Editing a minibinder against phosphoribosyl-ATP pyrophosphatase

The target was phosphoribosyl-ATP pyrophosphatase from Planctomycetota, an enzyme of histidine biosynthesis. The site was a largely helical surface mixing aliphatic, aromatic and charged side chains.

Target sequence: MESDSLEPTSEQSVGTVLGQLEDIISSRKTSDVDQSYTSKLFAGGVAKIGSKVTEEAEELVEAAANESDERVVSEAADLLYHVIVLLAHRDLTLDQVETTLAGRFGVSGLKEKASRK

Starting minibinder, 63 residues: QPPPTNAEIVEYILIEEDVDAELDDLFDALELGLGEGARRRLKRELKFRITLAIWEARRRARQ

All structures and effects came from a model's assessment of the predicted interface, not from measurement. The starting binder, which the model could not place reliably, served as the first working design.

The first design, p.Glu17Thr + p.Arg44Lys, reduced predicted binding. The edits removed an acid from binder helix 1 and exchanged one base for another in helix 2. Neither version had a dependable placement, so contacts could not explain the decline.

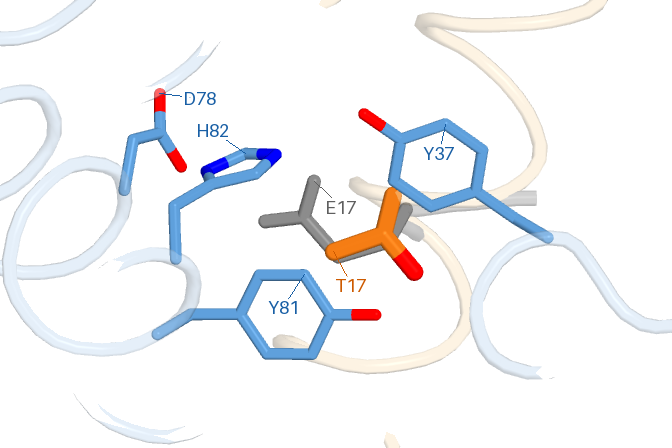
Binder p.Glu17Thr with target Tyr37, Asp78, Tyr81 and His82, showing the old side chain in gray, the new in orange and target residues in blue. In every panel, a dashed line is a polar contact in that particular model; the text counts only contacts that most of the models share.

With p.Glu16Gln + p.Glu17Ala, predicted binding improved, and this became the working design. The binder now settled onto the site. Its Gln16 hydrogen-bonded to the side chain and backbone of target Ser74 and lay against Asp78, while its Ala17 met target Tyr37 and Tyr81. Shedding negative charge near Asp78 plausibly helped, though neither edit was tested alone.

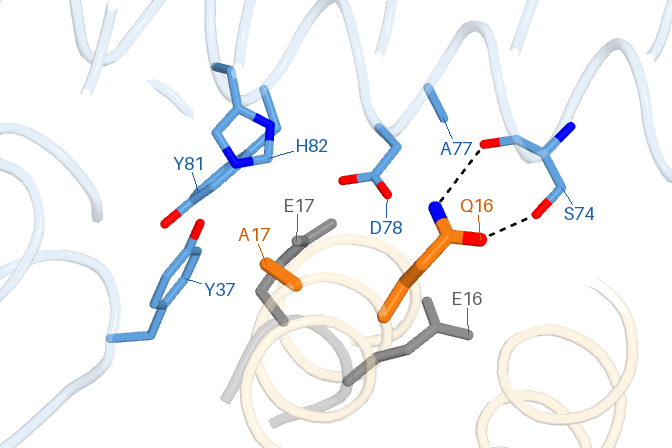
Binder p.Glu16Gln + p.Glu17Ala with target Tyr37, Ser74, Asp78 and Tyr81.

Next, p.Ala17Gln + p.Asp18Glu left predicted binding about unchanged and was not kept. Binder Gln17 retained the tyrosine contacts and hydrogen-bonded to target Asp78, and binder Glu18 bonded to the backbone of target Tyr37. But the binder shifted: among other changes, its Gln16 lost the Ser74 side-chain bond and its Asp20 lost a salt bridge to target Lys52. Gains and losses apparently cancelled.

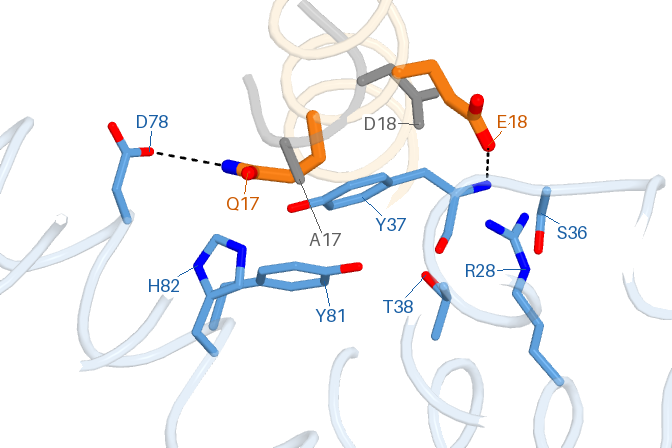
Binder p.Ala17Gln + p.Asp18Glu with target Ser36, Tyr37, Asp78 and Tyr81.

The pair p.Ile13Leu + p.Phe48Tyr was predicted to be harmful. Binder Ile13 had rested against target Leu21 and Tyr81, and binder Phe48 against target Glu70 and Arg71; afterwards the placement was uncertain. Either the altered branching or the added hydroxyl may have disturbed a close fit.

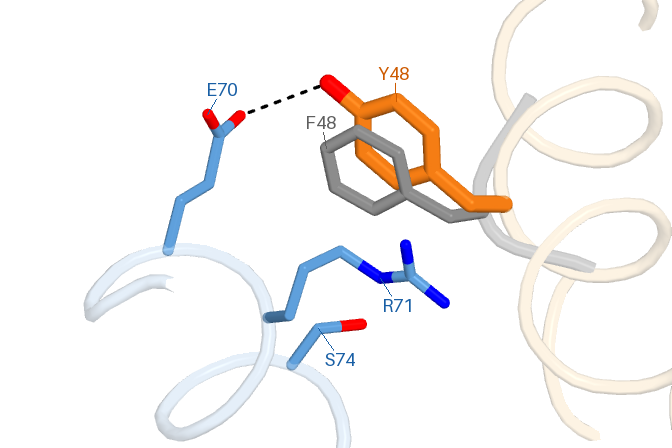
Binder p.Phe48Tyr with target Glu70, Arg71 and Ser74.

Predicted affinity increased with p.Asp18Glu + p.Glu45Asp, and both edits were carried forward. Binder Asp18 had only grazed target Tyr37, whereas the longer glutamate lay against it. Binder Asp45 preserved the salt bridge to target Arg71, and binder Arg40 gained one to target Glu58. Better reach at position 18 was a possible cause, inseparable from the shortening at 45.

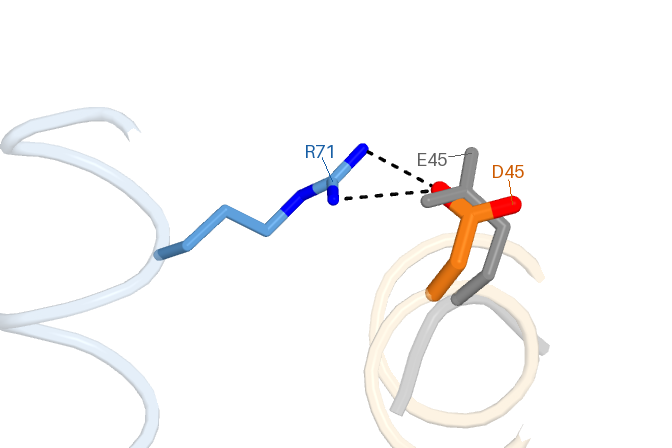
Binder p.Glu45Asp with target Arg71.

The design carrying p.Gln16Glu + p.Lys47Leu was far less likely to bind, by the model, and had no clear placement. Binder Lys47 had formed salt bridges with target Glu56, Glu75 and Asp78. Leucine could not compensate those charges, and glutamate at binder position 16 returned an acid beside Asp78, so both edits probably worsened the electrostatics.

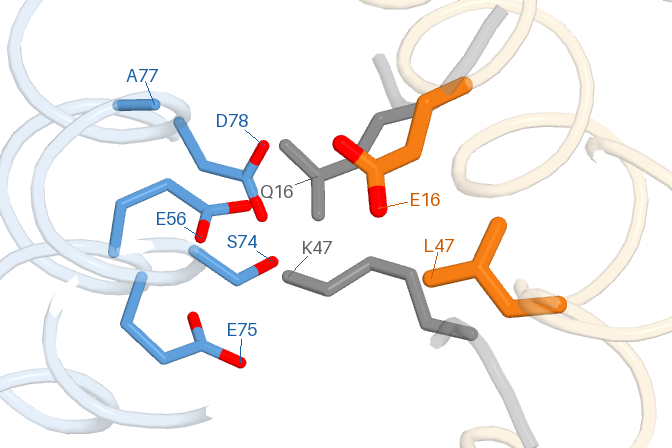
Binder p.Gln16Glu + p.Lys47Leu with target Glu56, Ser74, Glu75 and Asp78.

After p.Leu14Ala + p.Glu18Lys, predicted binding fell sharply. Binder Leu14 had contacted target Leu21, Ile24, Arg28 and Tyr81, and binder Glu18 had met target Tyr37. The variant no longer docked convincingly, perhaps because alanine left hydrophobic surface uncovered or lysine brought positive charge near Arg28.

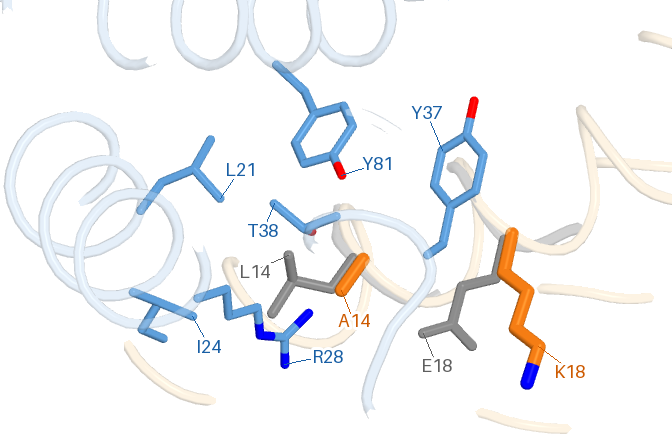
Binder p.Leu14Ala + p.Glu18Lys, laid onto the earlier design's pose, with target Leu21, Ile24, Arg28 and Tyr37.

The edits p.Ala21Val + p.Arg40Asp were expected to hurt badly and left the complex ill-defined. Binder Arg40 had paired with target Glu58, Glu59 and Glu62, so charge reversal likely turned attraction into repulsion. Valine may also have crowded target Tyr37, where binder Ala21 had sat.

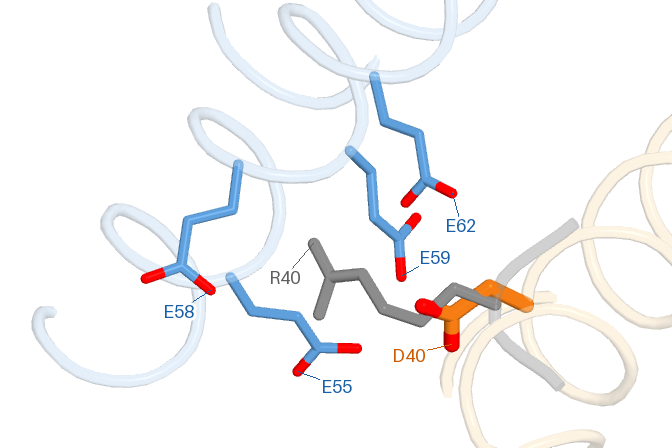
Binder p.Arg40Asp with target Glu55, Glu58, Glu59 and Glu62.

Combining p.Asp20Glu + p.Lys47Tyr greatly reduced predicted binding, and no trustworthy arrangement emerged. Tyrosine could not replace the salt bridges of binder Lys47. Binder Asp20 had paired with target Lys52 while close to Glu55, Glu56 and Asp78, so a longer acid may have met more repulsion.

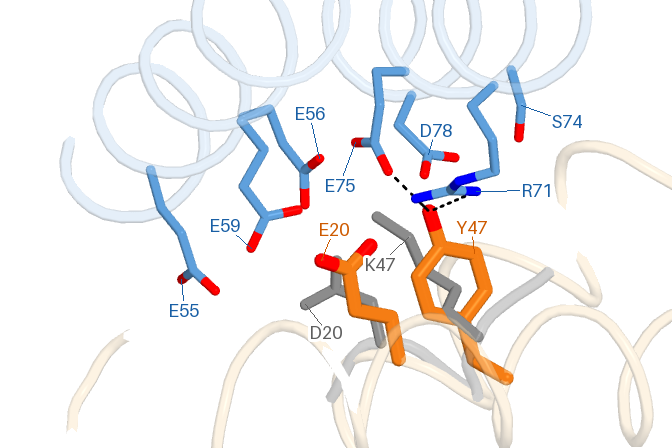
Binder p.Asp20Glu + p.Lys47Tyr with target Glu55, Glu56, Glu75 and Asp78.

For p.Leu14Tyr + p.Gln16Arg, predicted affinity decreased steeply, and the binder's position became uncertain. Tyrosine may have been too bulky for the leucine's place against target Leu21 and Ile24. Arginine, despite the nearby acids, may have been unable to reproduce glutamine's hydrogen bonds to target Ser74.

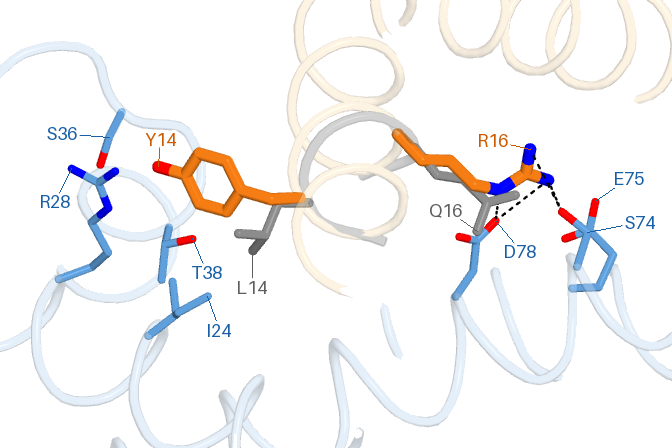
Binder p.Leu14Tyr + p.Gln16Arg with target Ile24, Arg28, Ser74 and Asp78.

The design with p.Glu18Ala + p.Lys47Leu had much weaker predicted binding and could not be placed securely. It gave up the side chain lying against target Tyr37 and the charge facing Glu56, Glu75 and Asp78. Replacing binder Lys47 had now accompanied large losses with different partner edits, which implicated it without isolating it.

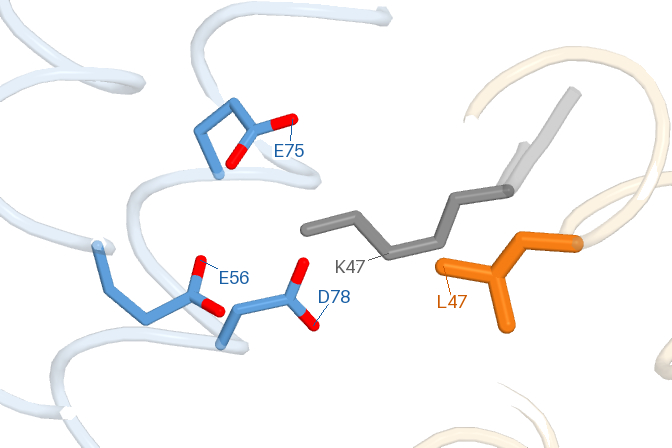
Binder p.Lys47Leu with target Glu56, Glu75 and Asp78.

Introducing p.Asn6Gly + p.Arg44Lys was predicted to be very harmful, leaving no settled interface. Binder Asn6 had touched target Val17, and binder Arg44 had formed salt bridges with target Glu59, Glu62 and Glu67. Lysine kept the charge but perhaps could not span those acids as a guanidinium group did, and glycine may have loosened helix 1.

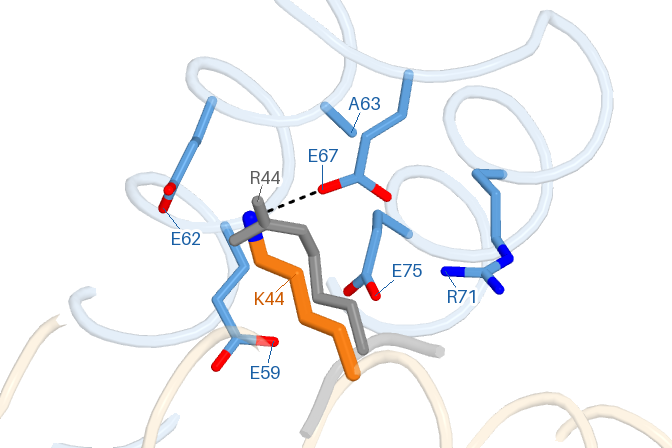
Binder p.Arg44Lys with target Glu59, Glu62, Glu67 and Glu75.

With p.Ile9Val + p.Ala21Gly, predicted binding improved greatly, giving a new working design. Binder Val9 still contacted target Val17, while binder Gly21 only brushed target Tyr37. Binder Glu18 gained a hydrogen bond to that tyrosine's backbone, although binder Leu14 lost contact with target Arg28 and Tyr81. Smaller side chains may have let helix 1 seat better, but the contacts did not explain so large a gain.

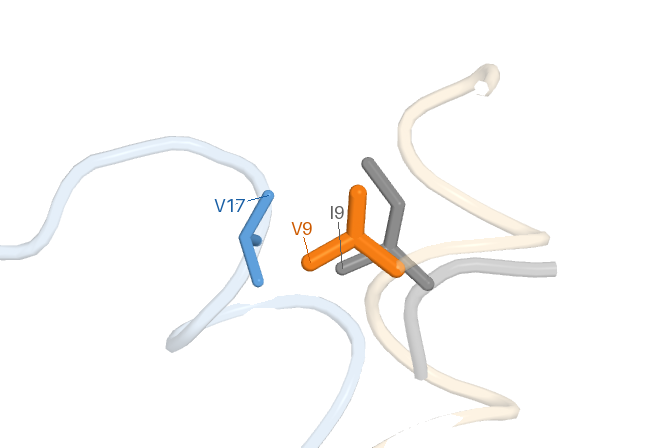
Binder p.Ile9Val with target Val17.

By the model, p.Ala17Phe + p.Asp24Lys made binding far less likely and the docking unreliable. Phenylalanine may not have fitted where alanine met target Tyr37 and Tyr81. Binder Asp24 had formed a salt bridge with target Lys52, which a lysine would instead tend to repel.

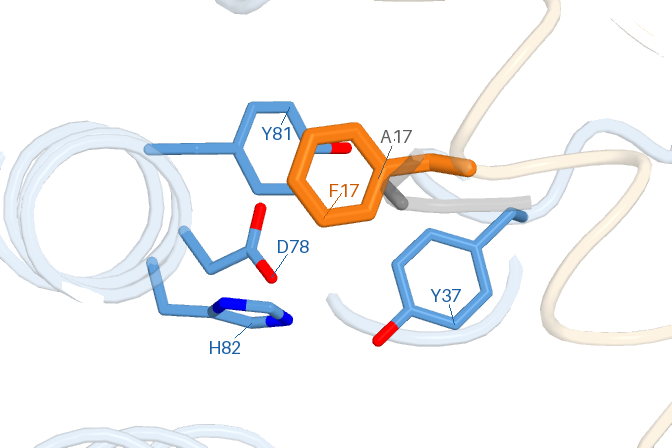
Binder p.Ala17Phe with target Tyr37, Asp78, Tyr81 and His82.

Predicted affinity decreased with p.Gln16Met + p.Asp45Glu. Binder Met16 lay against target Ser74, Ala77 and Asp78 but lacked glutamine's hydrogen bonds, while binder Glu45 still paired with target Arg71. The missing bonds were a likely cause, though the second edit also undid part of an earlier favorable pair.

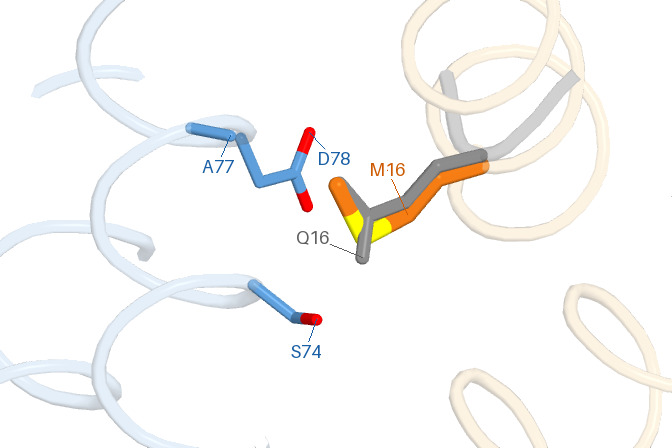
Binder p.Gln16Met with target Ser74, Ala77 and Asp78.

The combination p.Tyr12Asn + p.Glu18Ala was expected to hurt severely and gave no well-defined complex. Binder Tyr12 had hydrogen-bonded to target Ser74, and binder Glu18 to the backbone of target Tyr37. Asparagine was probably too short to reach, and alanine's side chain could make no such bond.

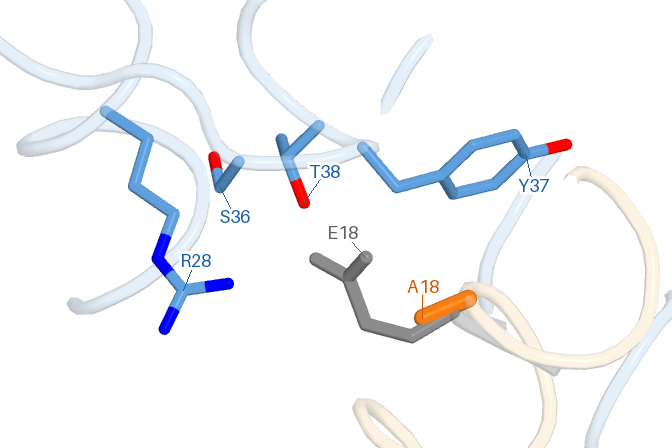
Binder p.Glu18Ala with target Arg28, Ser36, Tyr37 and Thr38.

With p.Ala7Arg + p.Ile13Lys, predicted binding was strongly reduced, and the binder lost its defined position. Its Ala7 had only skimmed target Gln20, but its Ile13 had nestled against target Leu21 and Tyr81. Putting a charge into that hydrophobic contact seemed the likelier problem.

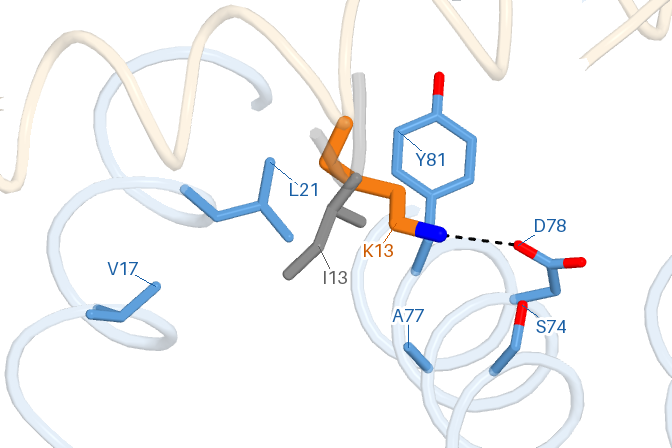
Binder p.Ile13Lys with target Val17, Leu21, Ala77 and Tyr81.

The best design overall therefore carried p.Ile9Val + p.Glu16Gln + p.Glu17Ala + p.Asp18Glu + p.Ala21Gly + p.Glu45Asp. Its predicted binding was far better than that of the start, and its interface was confidently modelled.

Final sequence: QPPPTNAEVVEYILIQAEVDGELDDLFDALELGLGEGARRRLKRDLKFRITLAIWEARRRARQ

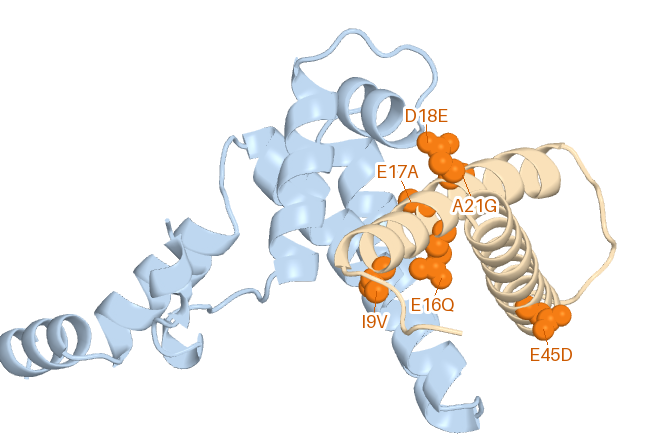
The final complex, with the target pale blue, the binder pale orange and side chains differing from the start as orange spheres.

In helix 1, the predictions favored aliphatic binder residues, Val9, Val10, Ile13 and Leu14, over the patch formed by target Val17, Leu21, Ile24 and Tyr81. They also favored neutral hydrogen-bonding groups, binder Tyr12 and Gln16, facing target Ser74. Around target Tyr37, the best combination was a long acid at binder position 18 with small residues at 17 and 21, although glutamine was tolerated at 17.

Elsewhere the predictions favored complementary charge: binder Arg40, Arg44 and Lys47 against the target's acids, including Glu56, Glu59, Glu62, Glu75 and Asp78; binder Asp20 and Asp24 against target Lys52; and binder Asp45, with Phe48 alongside, against target Arg71. Because edits came in pairs, these individual preferences remained inferences. The predictions argued against removing or reversing those charges, placing an acid at binder position 16, adding charge at 13, or crowding the target's tyrosines, and even conservative swaps at 13, 44 and 48 could not be assumed harmless.